# Designing a minibinder against a glyoxalase

The target is a glyoxalase from Actinomycetota, or possibly one domain of it.

Target sequence: MPSTTSSITEIGRVIIPVADQDRALAFYTEKLGLDVIADIPFGEGDRWIEVAPPGARTAVAFGPVLDGRVGVPTGVSFKTPDADALHDELAARGVDVDDVIAPPGAPRMFFFRDADSNTLHAAQEV

Starting binder, 89 residues: GNFVDSKKFEEGMEYLAENPDGLFLFIAYLYKKAKAKEGPSLEERIRAARRLFSRFKSAQELAEKLIEVFKESKSKEDFLRRFLELVEQ

This is the structural model for those sequences.
């Protein structure tokens, strides 16, 4: 009988395609308030970048192994204590946000775009 | 490397040495950059990262080697060329 079982314990990284790493970094840090976990330059503006919410274990990494297409539905969903407050704050910072929705039986949520028009999601913690 | 702040590269490698899944993905990314003209498939990039990892006892030793190579390089092109030599040893 096998002595090992295994399960997924966390999402380590999610890769988001970006056209310009500096612009993406500015968006995710200045607009979204994420921390820089790693910023590893190796010449001519090329870098390996990871960002994450303060204290989070899962990071977003910018385009390291995927095709370079941008403006995609990423499927990335962020949590927030207050979706309406976050929505208004992002809108005030010039982020392209959709209206907050509240489907019956679901938390308040909204979609928005990053600097490369990738679609991201934010939902209120329950 | 005297062409880029090697301190940031070294700090990044130390982080990735503690997060070897990230180091693996970074190596696959370097391979894509080093072979940009050829346009390597995801499978080819993964194979290259596996080969490089297999040549070292640990992620720490691999990260230390990459730091060494980076500090000796004079340009991005030189670094990526030396990196490819490591993969292909």
């Amino acid at each position: 009988m096998p002595s090992t079982t295994s399960s997924i314990t966390e999402i380590g990284r999610v890769i988001i395609p970006v056209a310009d790493q500096d612009r993406a970094l500015a968006f995710y840090t200045e607009k979204l308030g994420l921390d820089v976990i790693a910023d590893i330059p190796f010449g001519e503006g090329d870098r390996w970048i990871e960002v994450a919410p303060p204290g989070a274990r899962t990071a977003v990494a910018f385009g390291p192994v995927l095709d370079g297409r941008v403006g995609v539905p990423t499927g990335v969903s962020f949590k927030t204590p207050d979706a309406d407050a976050l929505h208004d704050e992002l809108a005030a910072r010039g982020v392209d946000v959709d209206d907050v929705i509240a489907p019956p039986g679901a938390p308040r949520m909204f979609f928005f775009r990053d600097a490369d028009s990738n679609t991201l999601h934010a939902a209120q913690e329950v | 490397g005297n062409f880029v702040d090697s301190k940031k590269f070294e700090e990044g490698m130390e982080y990735l040495a503690e997060n070897p899944d990230g180091l693996f993905l970074f190596i696959a990314y370097l391979y894509k950059k080093a072979k940009a003209k050829e346009g390597p498939s995801l499978e080819e990039r993964i194979r290259a990262a596996r080969r490089l990892f297999s040549r070292f006892k640990s992620a720490q030793e691999l990260a230390e080697k990459l730091i060494e190579v980076f500090k000796e390089s004079k340009s991005k092109e030189d670094f990526l060329r030396r990196f490819l030599e490591l993969v292909e040893q």

The site lies mostly on target strands, with hydrophobic I40, F42 and W48, charged R13, D46 and E50, and loop residues E44 and P64. All structures and binding effects here are computed, with a model scoring each interface, and none is measured.

Each mutant is built on and compared with the reference, the best design so far. Mutations always refer to the binder.

## Y29L + K33E

Problem: Y29 rests against target F42, W48 and P64, while K33 touches F42 and forms a salt bridge with target D46. What do leucine and glutamate do here?

Solution: Predicted affinity decreases. Both positions lose target F42, and E33 puts a negative charge near target D46. Lost packing, repulsion or both could be responsible.

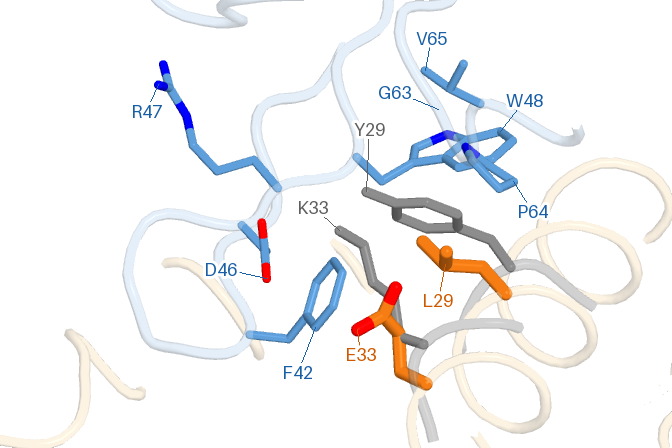
Y29L + K33E near target F42, D46, W48 and P64, with old side chains gray, new ones orange and target residues blue. Only one of the repeated predictions is pictured each time, with dashes for its possible hydrogen bonds; only those that persist from model to model count as bonds in the text.

## L25M + Y29F

Problem: L25 touches target W48, as does Y29. How do methionine and a ring without its hydroxyl fare?

Solution: The score is about level, so the reference stays. M25 additionally reaches target R13 and I15, and F29 keeps the tyrosine's packing partners, suggesting that the ring supplies much of that fit.

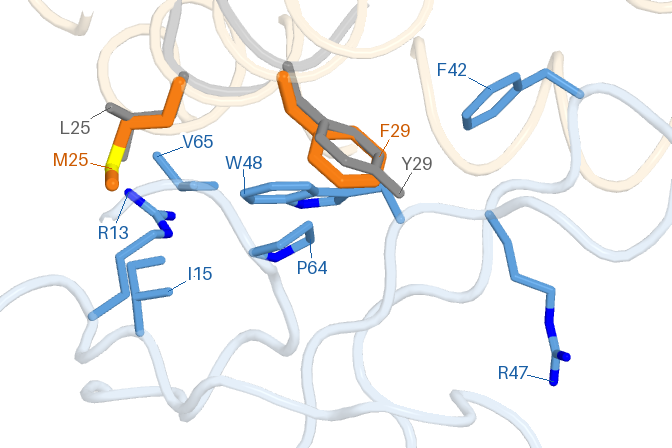
L25M + Y29F beside target R13, I15, F42, W48 and P64.

## D78E + R81E

Problem: Neither D78 nor R81, in helix 5, steadily contacts the target. Do two glutamates matter?

Solution: Predicted affinity is essentially unchanged, and the reference stands. Neither glutamate engages the target, which probably explains why the added negative charge is tolerated.

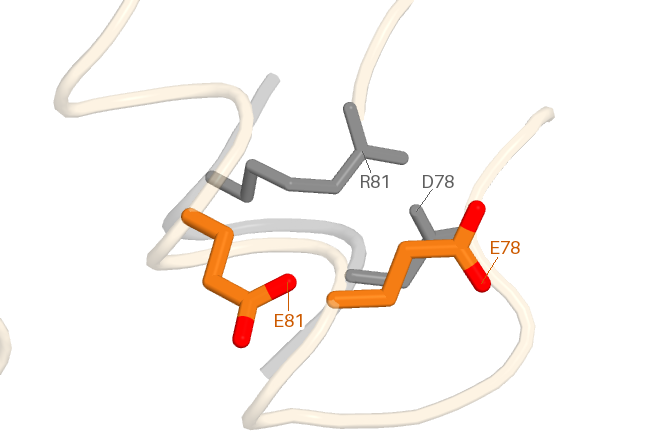
D78E + R81E, with no target residue close enough to draw.

## L16V + Y29F

Problem: L16 lies against target I40, and Y29 against target F42, W48 and P64. What happens with valine and phenylalanine?

Solution: This mutant is inferior by the score, and its placement is uncertain. Since F29 was tolerated alongside M25, suspicion falls on the shorter valine, though it is not tested alone.

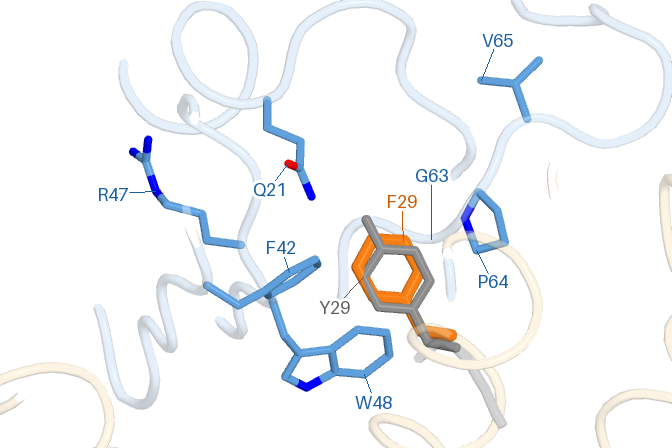
Y29F near target F42, W48 and P64.

## Y29Q

Problem: Can polar glutamine stand in for the Y29 ring against target F42, W48 and P64?

Solution: Predicted affinity decreases, and the model finds no reliable binding position. A flexible amide is probably a poor substitute for a broad ring on this hydrophobic patch.

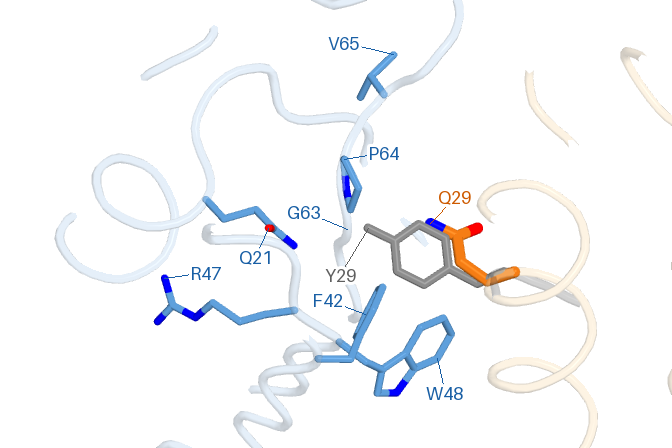
Y29Q near target F42, W48 and P64.

## F3L + F9Y

Problem: F3, in a loop, touches target G43, and F9, in helix 1, meets target I40 and F42. What follows from leucine and tyrosine?

Solution: The score hardly moves, and the reference is retained. L3 makes no lasting contact, while Y9 keeps both partners. The loop contact appears dispensable.

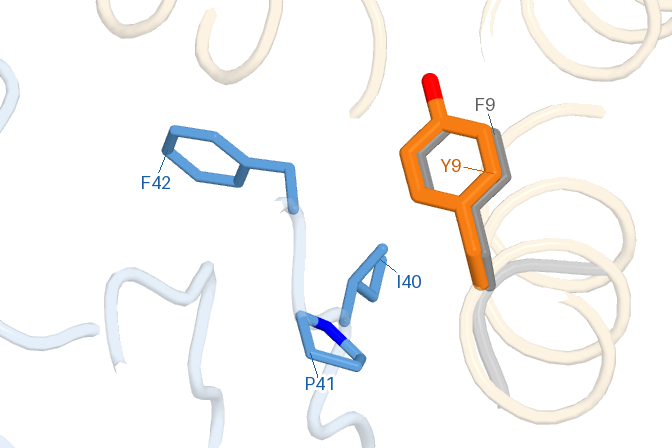
F9Y beside target I40, P41 and F42.

## K32V + K76R

Problem: K32 only grazes target P64 and D67. K76 lies along target F42, G43, E44 and D46, forming salt bridges with both acids. How do valine and arginine compare?

Solution: The mutant is superior by the score and becomes the reference. V32 settles against target P64, and R76 keeps the salt bridge to D46 alone. Binder Y29 gains a hydrogen bond to target Q21, and binder L80 meets target F42. Added hydrophobic packing may help, but neither mutation can be credited separately.

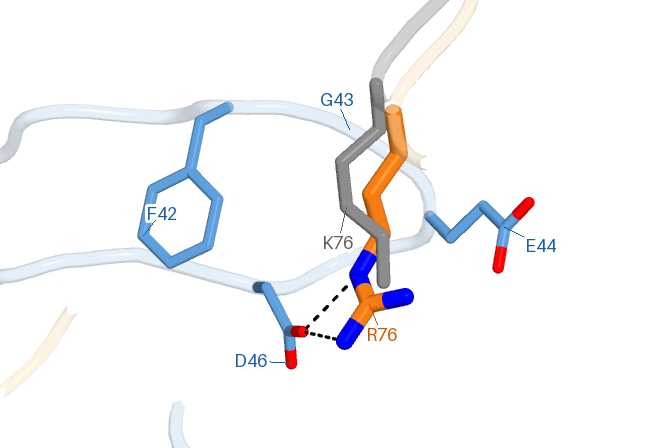
K76R beside target F42, G43, E44 and D46.

## L16E

Problem: L16 contacts target I40, with target R13 nearby. What does a negative charge do here?

Solution: Predicted affinity decreases. E16 forms a salt bridge with target R13 but also approaches target E50, and binder Y15 loses its hydrogen bonds to both. The new pair probably fails to offset that repulsion and disruption.

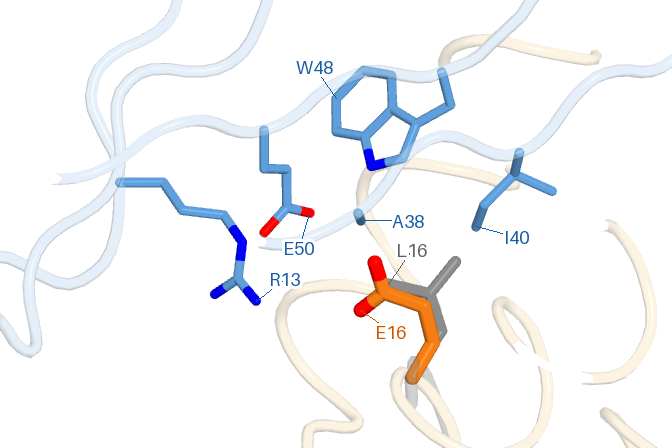
L16E among target R13, I40, W48 and E50.

## G12L + K33L

Problem: Binder G12 scarcely reaches target I40, while K33 touches target F42 and pairs with D46. What do two leucines bring?

Solution: The mutant is far inferior by the score, with no dependable placement. Leucine could crowd the space glycine leaves, and it cannot make the lysine's salt bridge. The two effects cannot be separated.

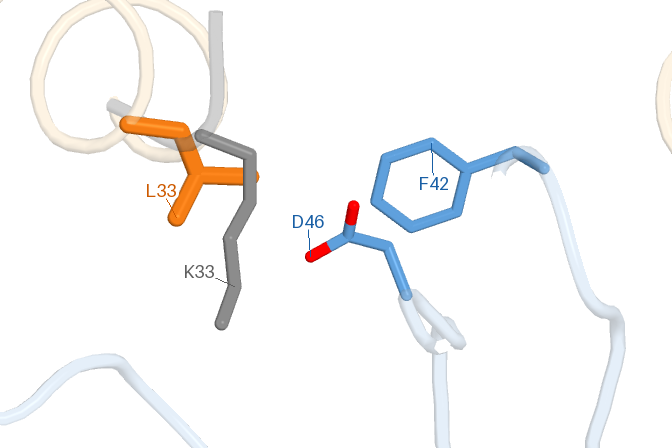
K33L near target F42 and D46.

## G22S

Problem: G22, in helix 2, only brushes target R13. What does a small hydroxyl side chain change?

Solution: Predicted affinity increases, and S22 is carried forward. It hydrogen bonds to target R13 and E50, and binder L25 now touches R13. Since a hydroxyl can both donate and accept hydrogen bonds, it suits this charged pair, apparently outweighing the lost salt bridge from binder D21 to R13.

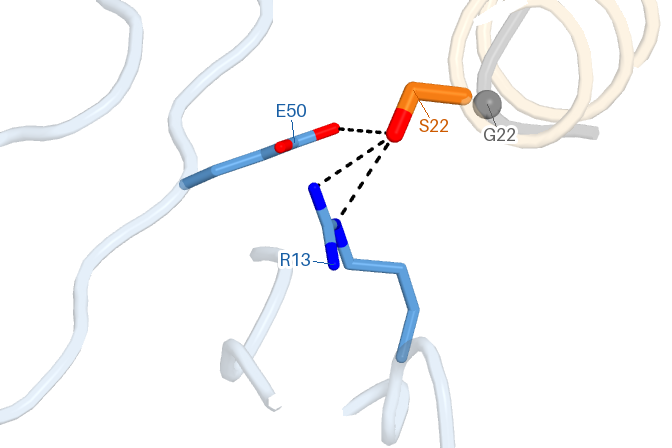
G22S beside target R13 and E50.

## Y29L

Problem: Y29 now hydrogen bonds to target Q21 and covers F42, W48, G63 and P64. How does leucine alone perform?

Solution: Predicted affinity decreases sharply. L29 keeps only target F42 and W48, and binder L80 loses F42. Hydrophobicity seems insufficient without the ring's reach.

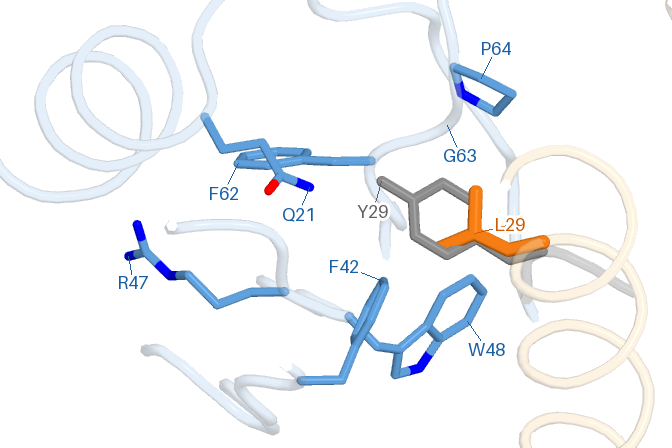
Y29L among target Q21, F42, W48 and P64.

## S22A + R76K

Problem: S22 hydrogen bonds to target R13 and E50, and R76 pairs with target D46. What do alanine and a return to lysine do?

Solution: By the score, the mutant is inferior. A22 merely touches target R13, while K76 forms salt bridges with target E44 and D46. The missing hydroxyl is a plausible cause, though lysine may contribute.

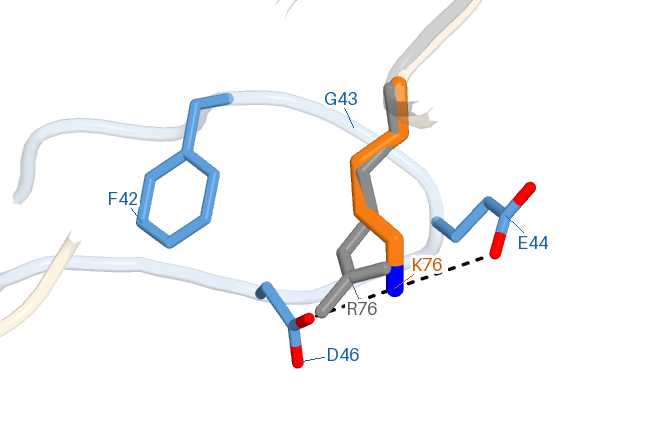
R76K beside target F42, G43, E44 and D46.

## R76L

Problem: R76 runs along target G43 and E44 and forms a salt bridge with D46. Can leucine take its place?

Solution: Predicted affinity decreases. L76 touches target F42, G43 and E44 but loses D46, and binder L80 leaves F42. This acidic edge seems to prefer a positive charge.

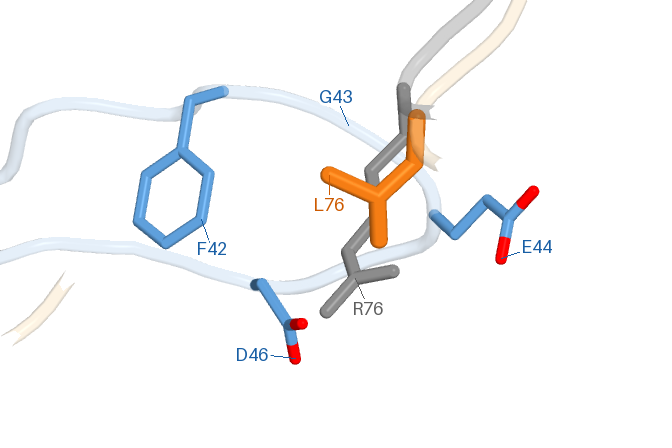
R76L beside target F42, G43, E44 and D46.

## K33P

Problem: K33, in helix 2, touches target F42 and pairs with D46. What is the effect of proline?

Solution: The mutant is much inferior by the score and cannot be placed with confidence. Proline removes the charge and may also distort the helix that carries much of the interface.

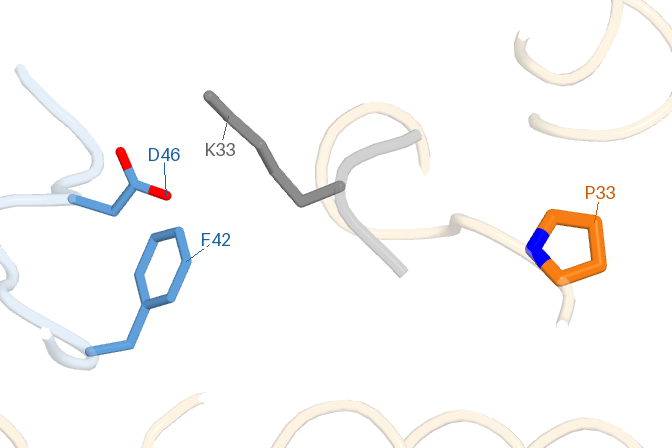
K33P laid onto the reference's pose, near target F42 and D46.

## Y29Q + E77H

Problem: Y29 spans the target from Q21 to F42, W48 and P64, whereas E77 has no stable contact. How do glutamine and histidine fare together?

Solution: Predicted affinity decreases steeply. Q29 keeps target W48 and P64 and hydrogen bonds to the F62 backbone, but loses Q21, F42 and G63. H77 stays clear of the target. Given the earlier Y29Q result, the missing ring is the likelier cause.

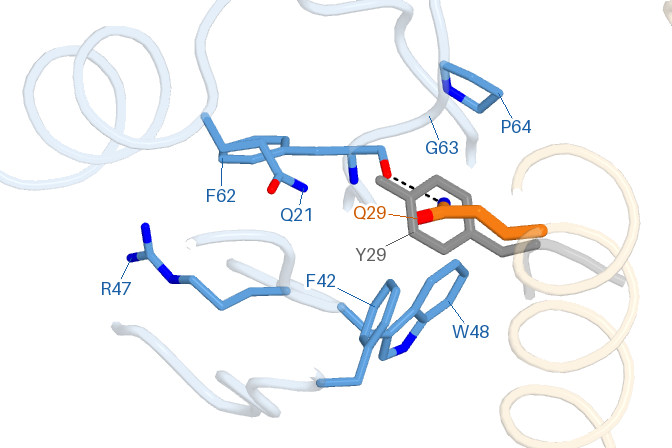
Y29Q among target Q21, F42, W48, F62 and P64.

## L30F + E77P

Problem: L30 leans on target F42, and E77 sits in helix 5 without a steady partner. What do phenylalanine and proline do?

Solution: The score marks this mutant as far inferior, and its position on the target is unresolved. The larger ring might crowd target F42, or proline might disturb the helix bearing binder R76.

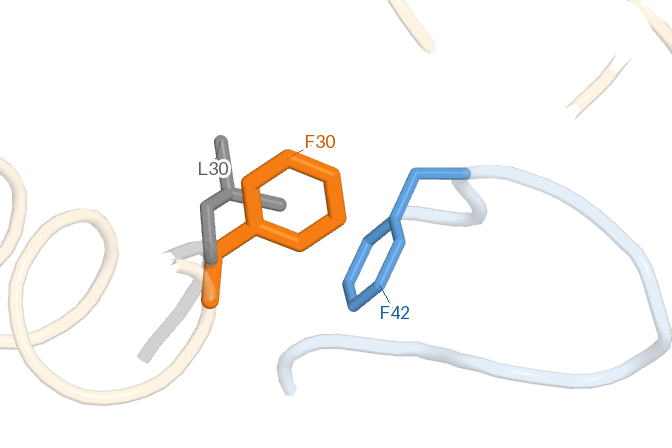
L30F near target F42.

## I27S + I46F

Problem: Binder I27 and I46, in helices 2 and 3, make no consistent target contact. Do serine and phenylalanine matter there?

Solution: Predicted affinity increases, making this the new reference. Neither new residue engages the target, so the contacts do not explain the gain. A shift in the binder's internal packing is one possibility.

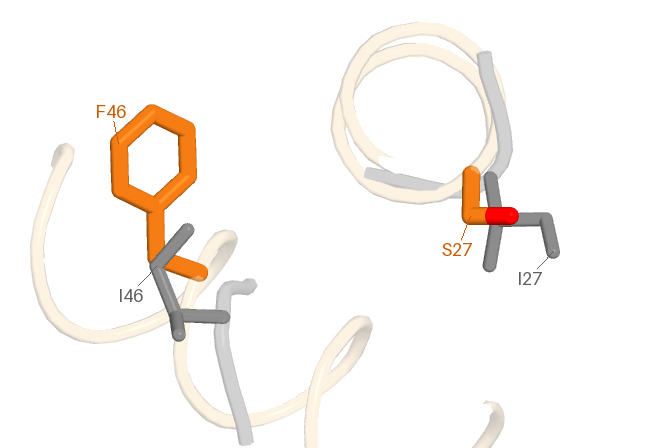
I27S + I46F, with no target residue close enough to draw.

## The final design

The best design carries G22S + I27S + K32V + I46F + K76R. It is far superior to the start by the score, and its interface is predicted with confidence.

Final sequence: GNFVDSKKFEEGMEYLAENPDSLFLFSAYLYVKAKAKEGPSLEERFRAARRLFSRFKSAQELAEKLIEVFKESKSREDFLRRFLELVEQ

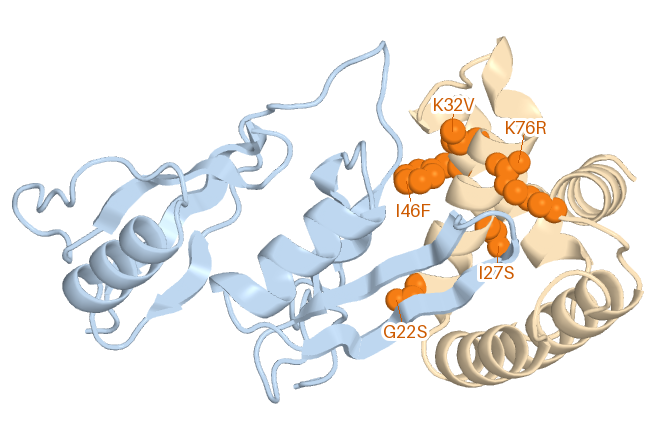
The final complex, with the target pale blue, the binder pale orange and side chains that differ from the start as orange spheres.

## What this target wants from a binder

The predictions favor hydrophobic cover for target F42 and W48, supplied by binder F9, L25, F26, Y29, L30, F70, F79 and L80. Position 29 does best with an aromatic ring, and its tyrosine also reaches target Q21. Binder L16 covers target I40, and V32 meets target P64.

Around this patch, the predictions favor hydroxyls at binder positions 15 and 22 for target R13 and E50, and positive side chains at 33 and 76 for target D46.

They disfavor leucine or glutamine at binder position 29, glutamate at 16 and leucine at 76. Every mutant that replaces K33 or puts proline in a helix also scores lower, although most carry a second mutation.